Q: What surface of the target, a histidine kinase, does this 65-residue minibinder cover?

Target: MDGIAIADWRIGCSGFYYKEWREVFYPSSLPQKDWFSYYCQHFNTIEINSSFYKQPSLKSFNTWYETSPADFLFTIKAPRTITHYNKFNEVEGLVIDFYEVISSGLRDKTGCVLFQTPPSFTYTEERLALLLKNLNPLFKNVVEFRHISWWNNTVMEEFKKHHLTFSGLSYPSALPDGVVLFNDPVYYRFHGKPVLYKSLYTGQEIIAFAKSIMQGPQQVFVYFNNTWGTSALTNAKQLIALTNTAR

Starting binder: LKLSEEELFKHFEQAVEMFKETDNKQMKRNLKDYAFDLIEEILENSGLTETAREMIKEYREIKKQ

This is the structural model for those sequences.
């Protein structure tokens, strides 16, 4: 690899609880209750995505904290009530509660906090102000947009100024799929393209991605959400091998 | 920089087909949310009114109860 090494690569999957991974990743004799600890032996991070549907309890976060290795990091996806139902309108209490449960349970293992917005969340100055108002600067906040209107210079400058991460993505859409390099951390999600959740990325696509961000010392979070069958496992392991990330 | 309605419907049909194929509860939830996002995108592209957006928001509040 030419160029400056990235200081900290966090490469993992979106979720871990997949029956299709049995006998391919999880040994057939391994009980499902032990799948998370086994995942942690092979990956140094996870994007918890079940939180989109229901905020995990403090007990659940404590269990994940105790099960994971000391250097393991969690990204937690914000509940859909914040991002989709309310679109950040009047969510101050919900957002505060969400951050409090994360920090209380995951403590020093808190990686990023991911806010993924729907396609109908188009850019306005008011909506940008709602993000800036609600996102707690003590956390590594990541926003993934699904509408092209957010790819503009004003948004990029405000994200840089306020230390918000503009997530890159590979998604079956017309959206730009490049890495947004001004961020620290850099954040990228592979959702499967052209078939969402299902498509396997080629080795050449993974190589091209890795090369696009080996330009400087950054913290980088990459999550594979193409979790149909074993595609996410295959692609995550390929990227880990290219970056010399432990596991 | 927008997918056509025909392209969006093709993605919707794929999501429905995958929903029928999987027994994975998490994947079923993912596919339902994707299908709804595609519906929202078609509505947004067609000029969804603010009233309709508010109606959808209130329905979602009821639905999650």
């Amino acid at each position: 690899m030419d160029g400056i090494a990235i200081a900290d690569w966090r490469i993992g999957c979106s979720g871990f609880y997949y029956k299709e991974w049995r006998e391919v990743f999880y040994p057939s004799s391994l009980p499902q209750k032990d799948w998370f600890s086994y995942y942690c032996q092979h990956f140094n991070t996870i994007e918890i995505n079940s939180s989109f549907y229901k905020q995990p309890s403090l007990k659940s976060f404590n269990t994940w904290y105790e099960t994971s290795p000391a250097d393991f990091l969690f990204t937690i996806k914000a509940p859909r009530t914040i991002t989709h139902y309310n679109k950040f309108n009047e969510v101050e209490g919900l957002v505060i509660d969400f951050y409090e449960v994360i920090s209380s349970g995951l403590r020093d293992k808190t990686g990023c906090v991911l806010f993924q917005t729907p396609p109908s969340f188009t850019y306005t100055e008011e909506r940008l102000a709602l993000l800036l108002k609600n996102l707690n600067p003590l956390f590594k906040n990541v926003v993934e947009f699904r509408h092209i209107s957010w790819w503009n210079n004003t948004v990029m400058e405000e994200f840089k100024k306020h230390h918000l991460t503009f997530s890159g993505l590979s998604y079956p859409s017309a959206l730009p799929d490049g890495v947004v390099l001004f961020n620290d951390p850099v954040y990228y999600r592979f959702h499967g393209k052209p078939v969402l959740y299902k498509s396997l990325y080629t080795g050449q696509e993974i190589i091209a991605f890795a090369k696009s961000i080996m330009q400087g010392p950054q913290q980088v979070f990459v999550y594979f959400n193409n979790t149909w069958g074993t595609s996410a496992l295959t692609n995550a392991k390929q990227l880990i091998a290219l970056t010399n990330t432990a596991r | 920089l927008k997918l056509s309605e025909e392209e969006l419907f093709k993605h919707f049909e794929q999501a429905v087909e995958m929903f029928k194929e999987t027994d994975n509860k998490q994947m079923k939830r993912n596919l339902k949310d994707y299908a709804f996002d595609l519906i929202e995108e078609i509505l947004e592209n067609s000029g969804l009114t603010e009233t309709a957006r508010e109606m959808i928001k209130e329905y979602r509040e009821i639905k999650k109860q």

A: It covers a patch of loops and helices rich in tyrosine and proline, mainly using its second helix. The structures and the effects on binding are a model's estimates, presumably reasonable but not measured.

Q: How does the binder fare with L3W+E44H?

A: Binder L3, in the opening loop, rests on target S173, and E44 in helix 2 on target T122. The candidate is a poorer predicted binder. W3 adds target P172, while H44 only grazes T122 and H147, a loss that may outweigh the gain.

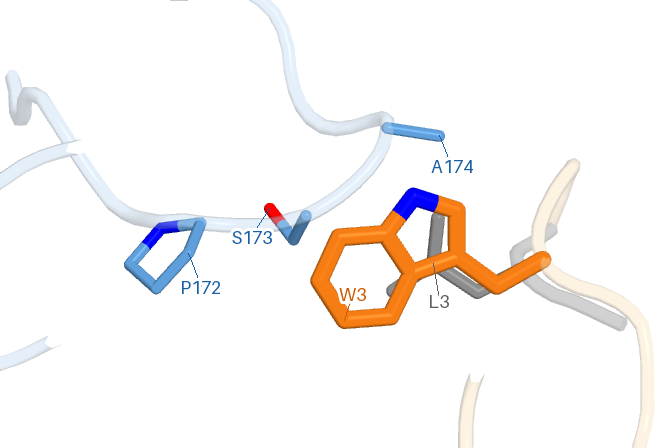
L3W near target P172, S173 and A174, with the old side chain gray, the new one orange and target residues blue. These views use one predicted model apiece and draw its polar contacts as dashes; the text goes by what most predictions agree on, which may be fewer bonds.

Q: What about M18Q+Q26V+R60I?

A: M18 in helix 1 lies against target K198 and W228, Q26 in helix 2 grazes target N49 and Y53, and R60 in helix 3 has no stable contact. Predicted binding is far worse. The binder cannot be placed reliably, so blaming the lost methionine packing is only a guess.

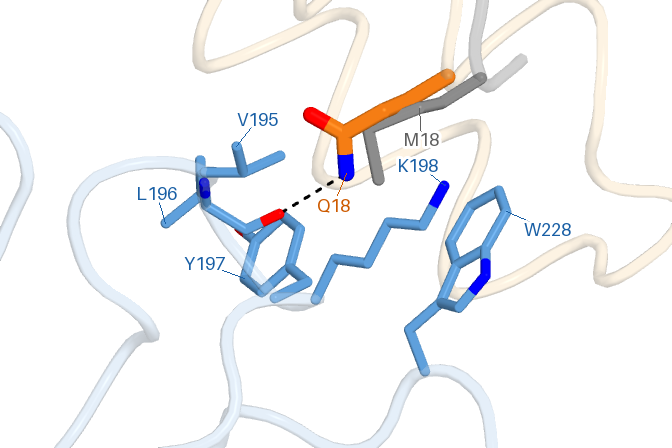
M18Q beside target K198 and W228.

Q: And E44M alone, replacing the glutamate against target T122?

A: It is predicted to bind better and becomes the running best. M44 settles on target S120, and binder Q26 now leans on target Y53. A flexible, uncharged side chain may suit this loop.

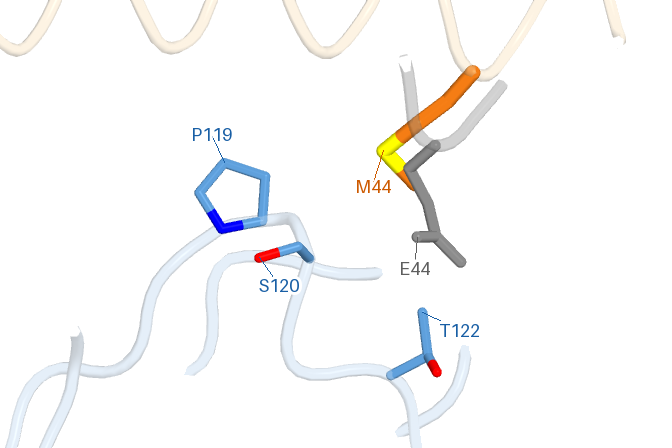
E44M with target P119, S120 and T122.

Q: What does K2T do?

A: K2, in the opening loop, just brushes target A174. Predicted binding is about the same, so the substitution is not kept. T2 is equally peripheral, which probably explains it, though Q26 loses its packing on target Y53.

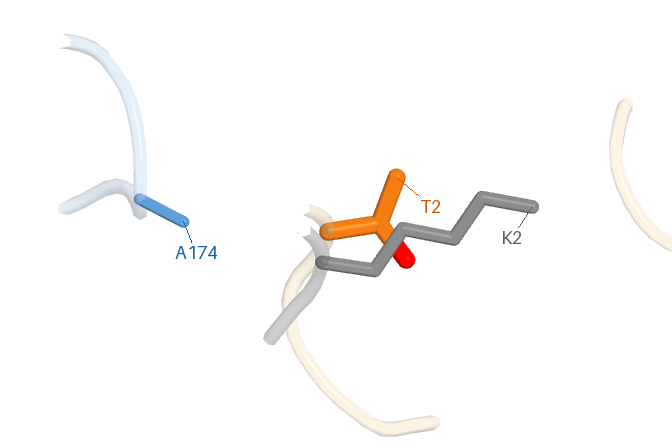
K2T next to target A174.

Q: How about H11V+Y34H?

A: H11 in helix 1 skims target P172 and P194, and Y34 in helix 2 presses on target L196. This is a far poorer predicted binder. V11 has no lasting contact, H34 still meets L196, and binder L3 leaves target S173. The smaller side chains may fill this region less well.

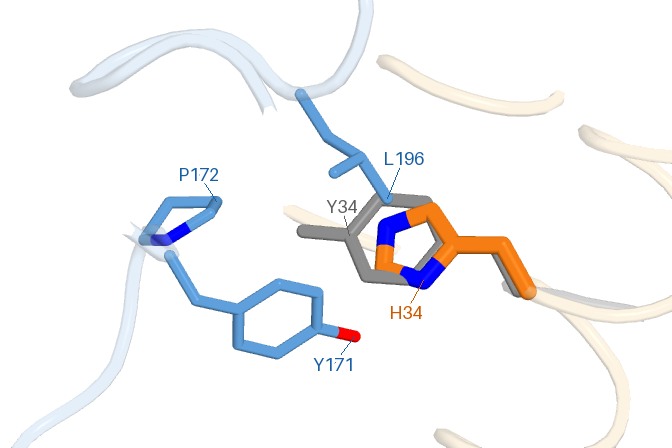
Y34H among target Y171, P172 and L196.

Q: And L31K+Y34F, where the old helix 2 residues touch target Y197 and L196, respectively?

A: The pair is predicted to bind far worse, and no dependable arrangement emerges. Putting a charge where leucine met an aromatic ring could be costly, but the lost tyrosine hydroxyl may also matter.

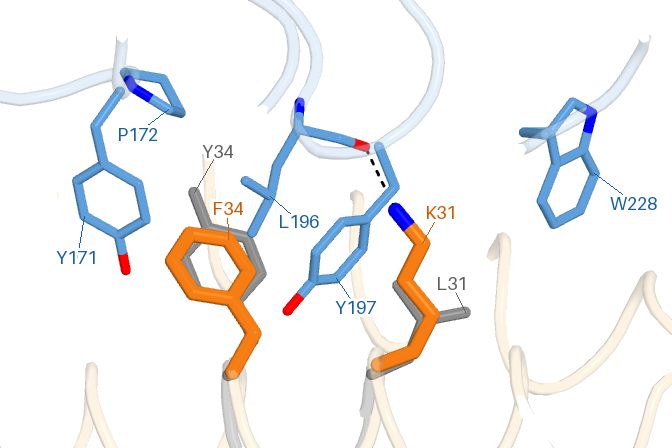
L31K+Y34F near target Y171, L196 and Y197.

Q: What happens with M18L alone, at the contact with target K198 and W228?

A: Predicted binding gets much worse. L18 keeps W228 but loses K198, and binder N30 loses a backbone hydrogen bond with target Y53. Leucine is hydrophobic too, so methionine's longer, unbranched shape seems to count.

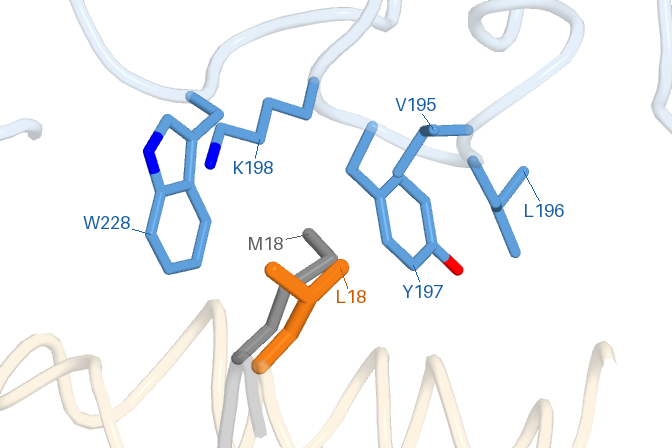
M18L beside target K198 and W228.

Q: What of Q14G+R29E+L31M?

A: Q14 in helix 1 grazes target P194 and V195. In helix 2, R29 rests on target Y53, close to the target's similarly charged R80, and L31 on Y197. The result is a far poorer predicted binder, with no trustworthy placement. Glycine may destabilize the helix, but the three effects cannot be separated.

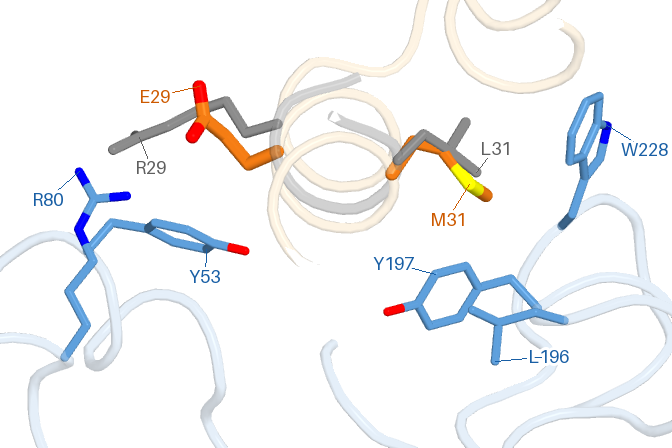
R29E+L31M with target Y53, R80 and Y197.

Q: How does L1V+Q26E compare?

A: L1, at the binder's tip, brushes target I148 and A174, while Q26 leans on target Y53. Predicted binding hardly changes, and the running best stands. V1 still brushes A174 and E26 moves to target S50, perhaps an even trade.

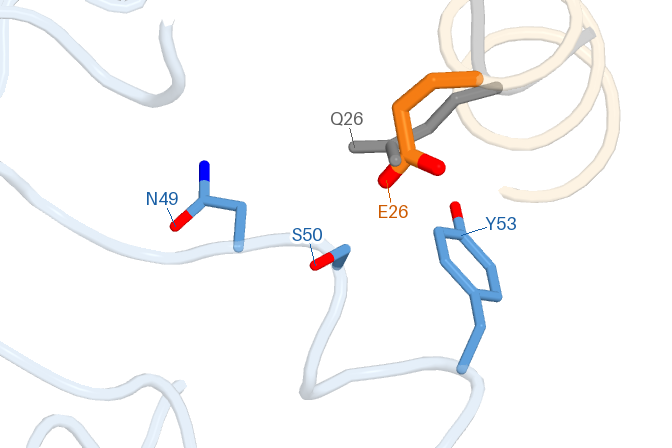
Q26E near target N49, S50 and Y53.

Q: And Q14L+L31I, where Q14 skims target P194 and V195 and L31 meets target Y197?

A: It is predicted to bind far worse. L14 still skims V195 and I31 still meets Y197, so the contacts do not explain the drop.

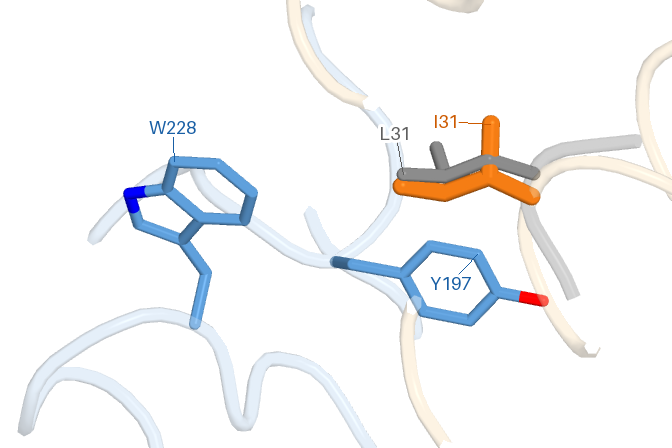
L31I beside target Y197 and W228.

Q: What comes of Q26Y+Y34M, replacing the residues against target Y53 and L196?

A: That gives a much poorer predicted binder. Y26 switches to target Y17, and M34 touches target L196 and Y197. Leaving Y53 or losing the ring at binder position 34 might contribute, but neither change is isolated.

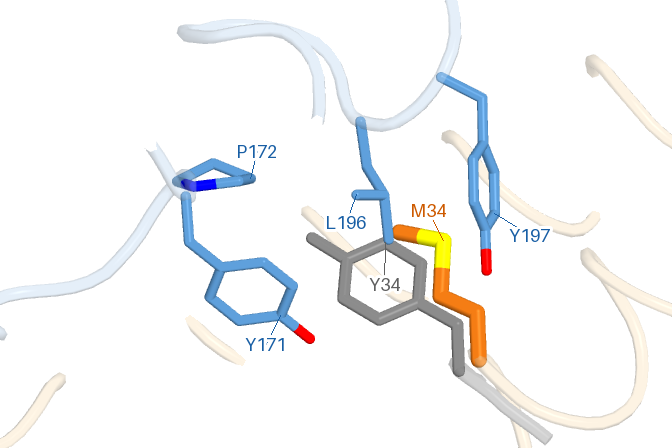
Y34M among target Y171, L196 and Y197.

Q: What about N24R+N30Q+E41L?

A: N24, in the loop before helix 2, grazes target Y17, Y18 and E20. In that helix, N30 hydrogen-bonds to target Y53 and rests on Y197, while E41 has no stable contact. Predicted binding is better, making this the running best.

R24 lies on target Y18, forms a salt bridge with E20 and hydrogen-bonds to the T227 backbone. Q30 keeps Y197 without the Y53 bonds, and L41 covers target P119. Binder Y34 also gains target Y171. Arginine's reach and leucine's nonpolar fit plausibly outweigh the losses, which include binder D33's salt bridge to target R80.

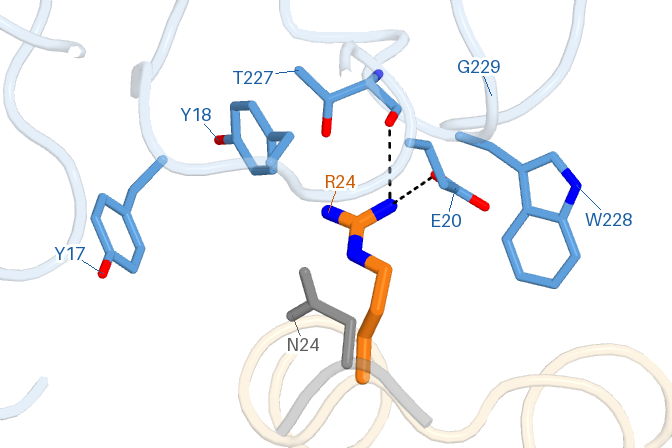
N24R with target Y18, E20 and T227.

Q: And R29L+Y34E?

A: R29 sits on target Y53 near R80, and Y34 against target Y171 and L196. This is a better predicted binder, and both substitutions carry forward. L29 keeps Y53, presumably without the charge repulsion. E34 keeps both its partners and adds a hydrogen bond to Y171, so a ring appears unnecessary there. Binder H11 also settles on target P172.

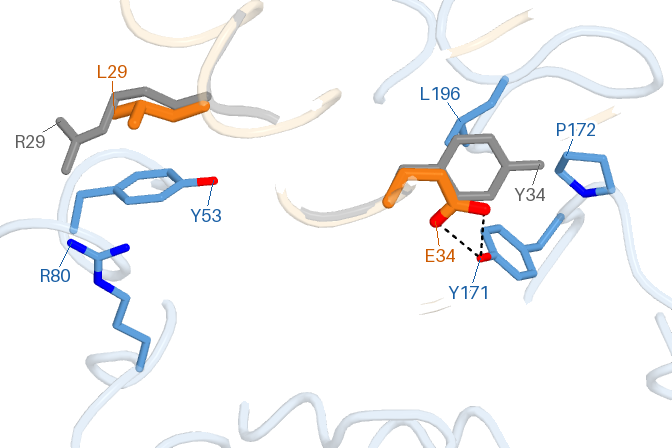
R29L+Y34E near target Y53, R80, Y171 and L196.

Q: What does R24N+Q30N+M44E do, restoring three starting residues?

A: R24 engages target Y18, E20 and T227, Q30 now meets target Y53 and Y197, and M44 rests on target S120. The candidate is predicted to bind worse. N30 adds a hydrogen bond to Y53, but N24 and E44 make only glancing contacts, the likely cost.

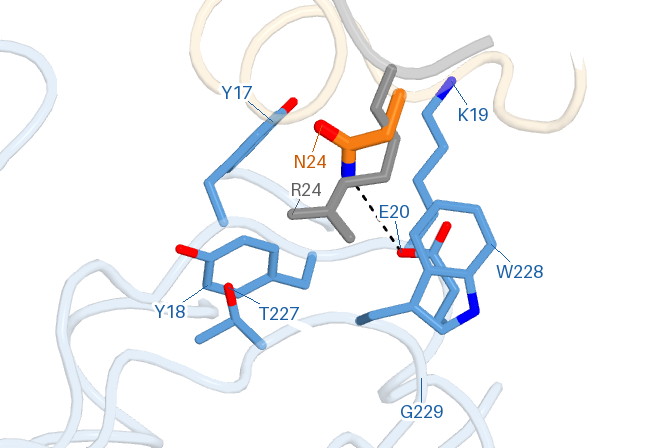
R24N beside target Y18, E20 and T227.

Q: How about E21K, reversing a helix 1 charge that lies against target W228?

A: Predicted binding stays level, and E21 remains. K21 only brushes W228 while binder Q14 gains target V195, so the old contact may be minor or compensated.

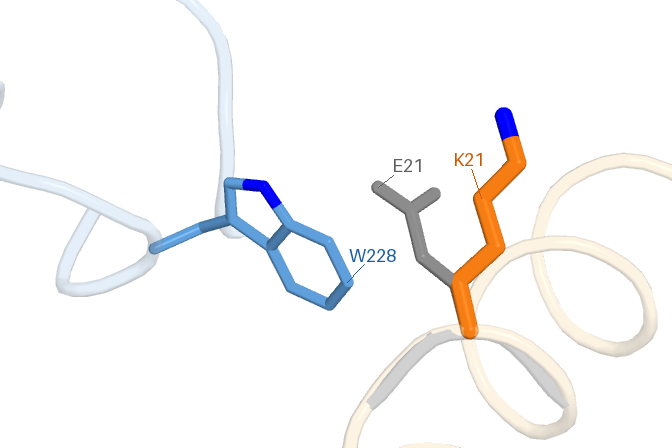
E21K next to target W228.

Q: And E34F+L41K?

A: E34 hydrogen-bonds to target Y171 and touches L196, while L41 covers target P119. Predicted binding is far worse. F34 keeps the packing but cannot make that bond, and K41 scarcely reaches the proline. Either loss could be responsible.

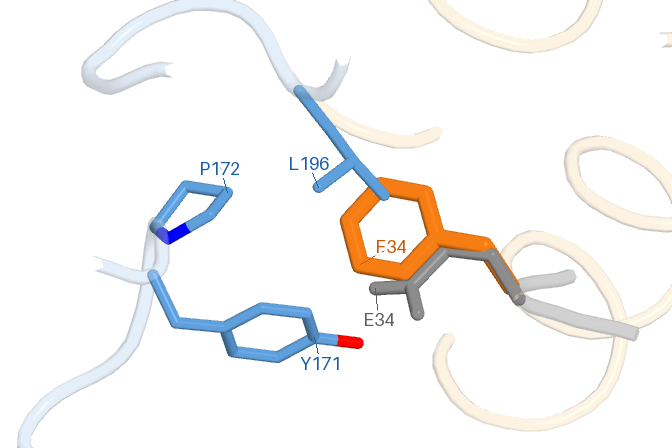
E34F among target Y171, P172 and L196.

Q: What happens with R24I+D37S?

A: R24 holds target Y18, E20 and T227, and D37 in helix 2 lies on target P119. The candidate is a far poorer predicted binder. S37 keeps P119, but I24 merely rests against E20. The binder shifts, and its M18 loses target K198, suggesting that arginine's polar bonds help position it.

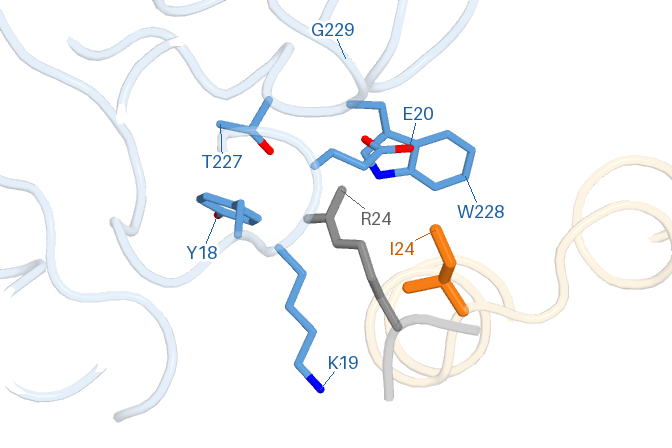
R24I with target Y18, E20 and T227.

Q: Which design is best overall?

A: The one carrying N24R+R29L+N30Q+Y34E+E41L+E44M. It is predicted to bind far better than the start, with a confidently modelled interface.

Its sequence: LKLSEEELFKHFEQAVEMFKETDRKQMKLQLKDEAFDLIELILMNSGLTETAREMIKEYREIKKQ

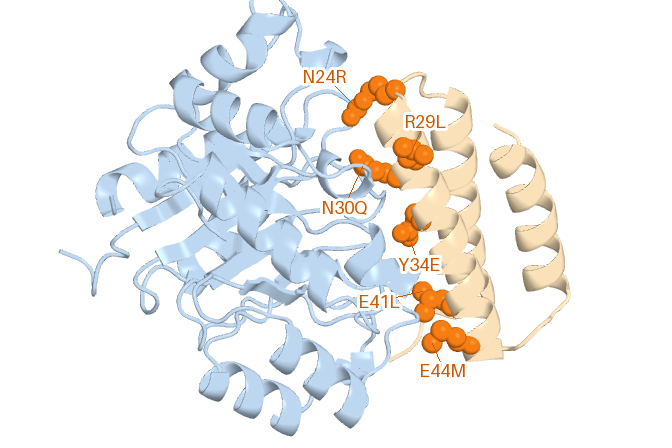
The whole final complex, with the target pale blue, the binder pale orange and side chains that differ from the start as orange spheres.

Q: What does this target want from a binder?

A: The predictions favor nonpolar packing around target Y197 and W228, supplied by binder M18, M27 and L31. Along helix 2, they favor L29 and Q30 on target Y53, leucine at 41 on target P119 and methionine at 44 on target S120. They also favor two polar anchors: a long, positive side chain at binder position 24 reaching target E20 and T227, and a hydrogen-bond acceptor such as glutamate at 34 facing target Y171.

They argue against swapping M18 even for leucine, removing those anchors, or putting lysine at 41. Every candidate that alters L31 is also a much poorer predicted binder. The evidence is clearest for methionine at 18 and 44, where single substitutions isolate the effect. The other preferences are inferred from combined substitutions or, for M27, from contacts alone.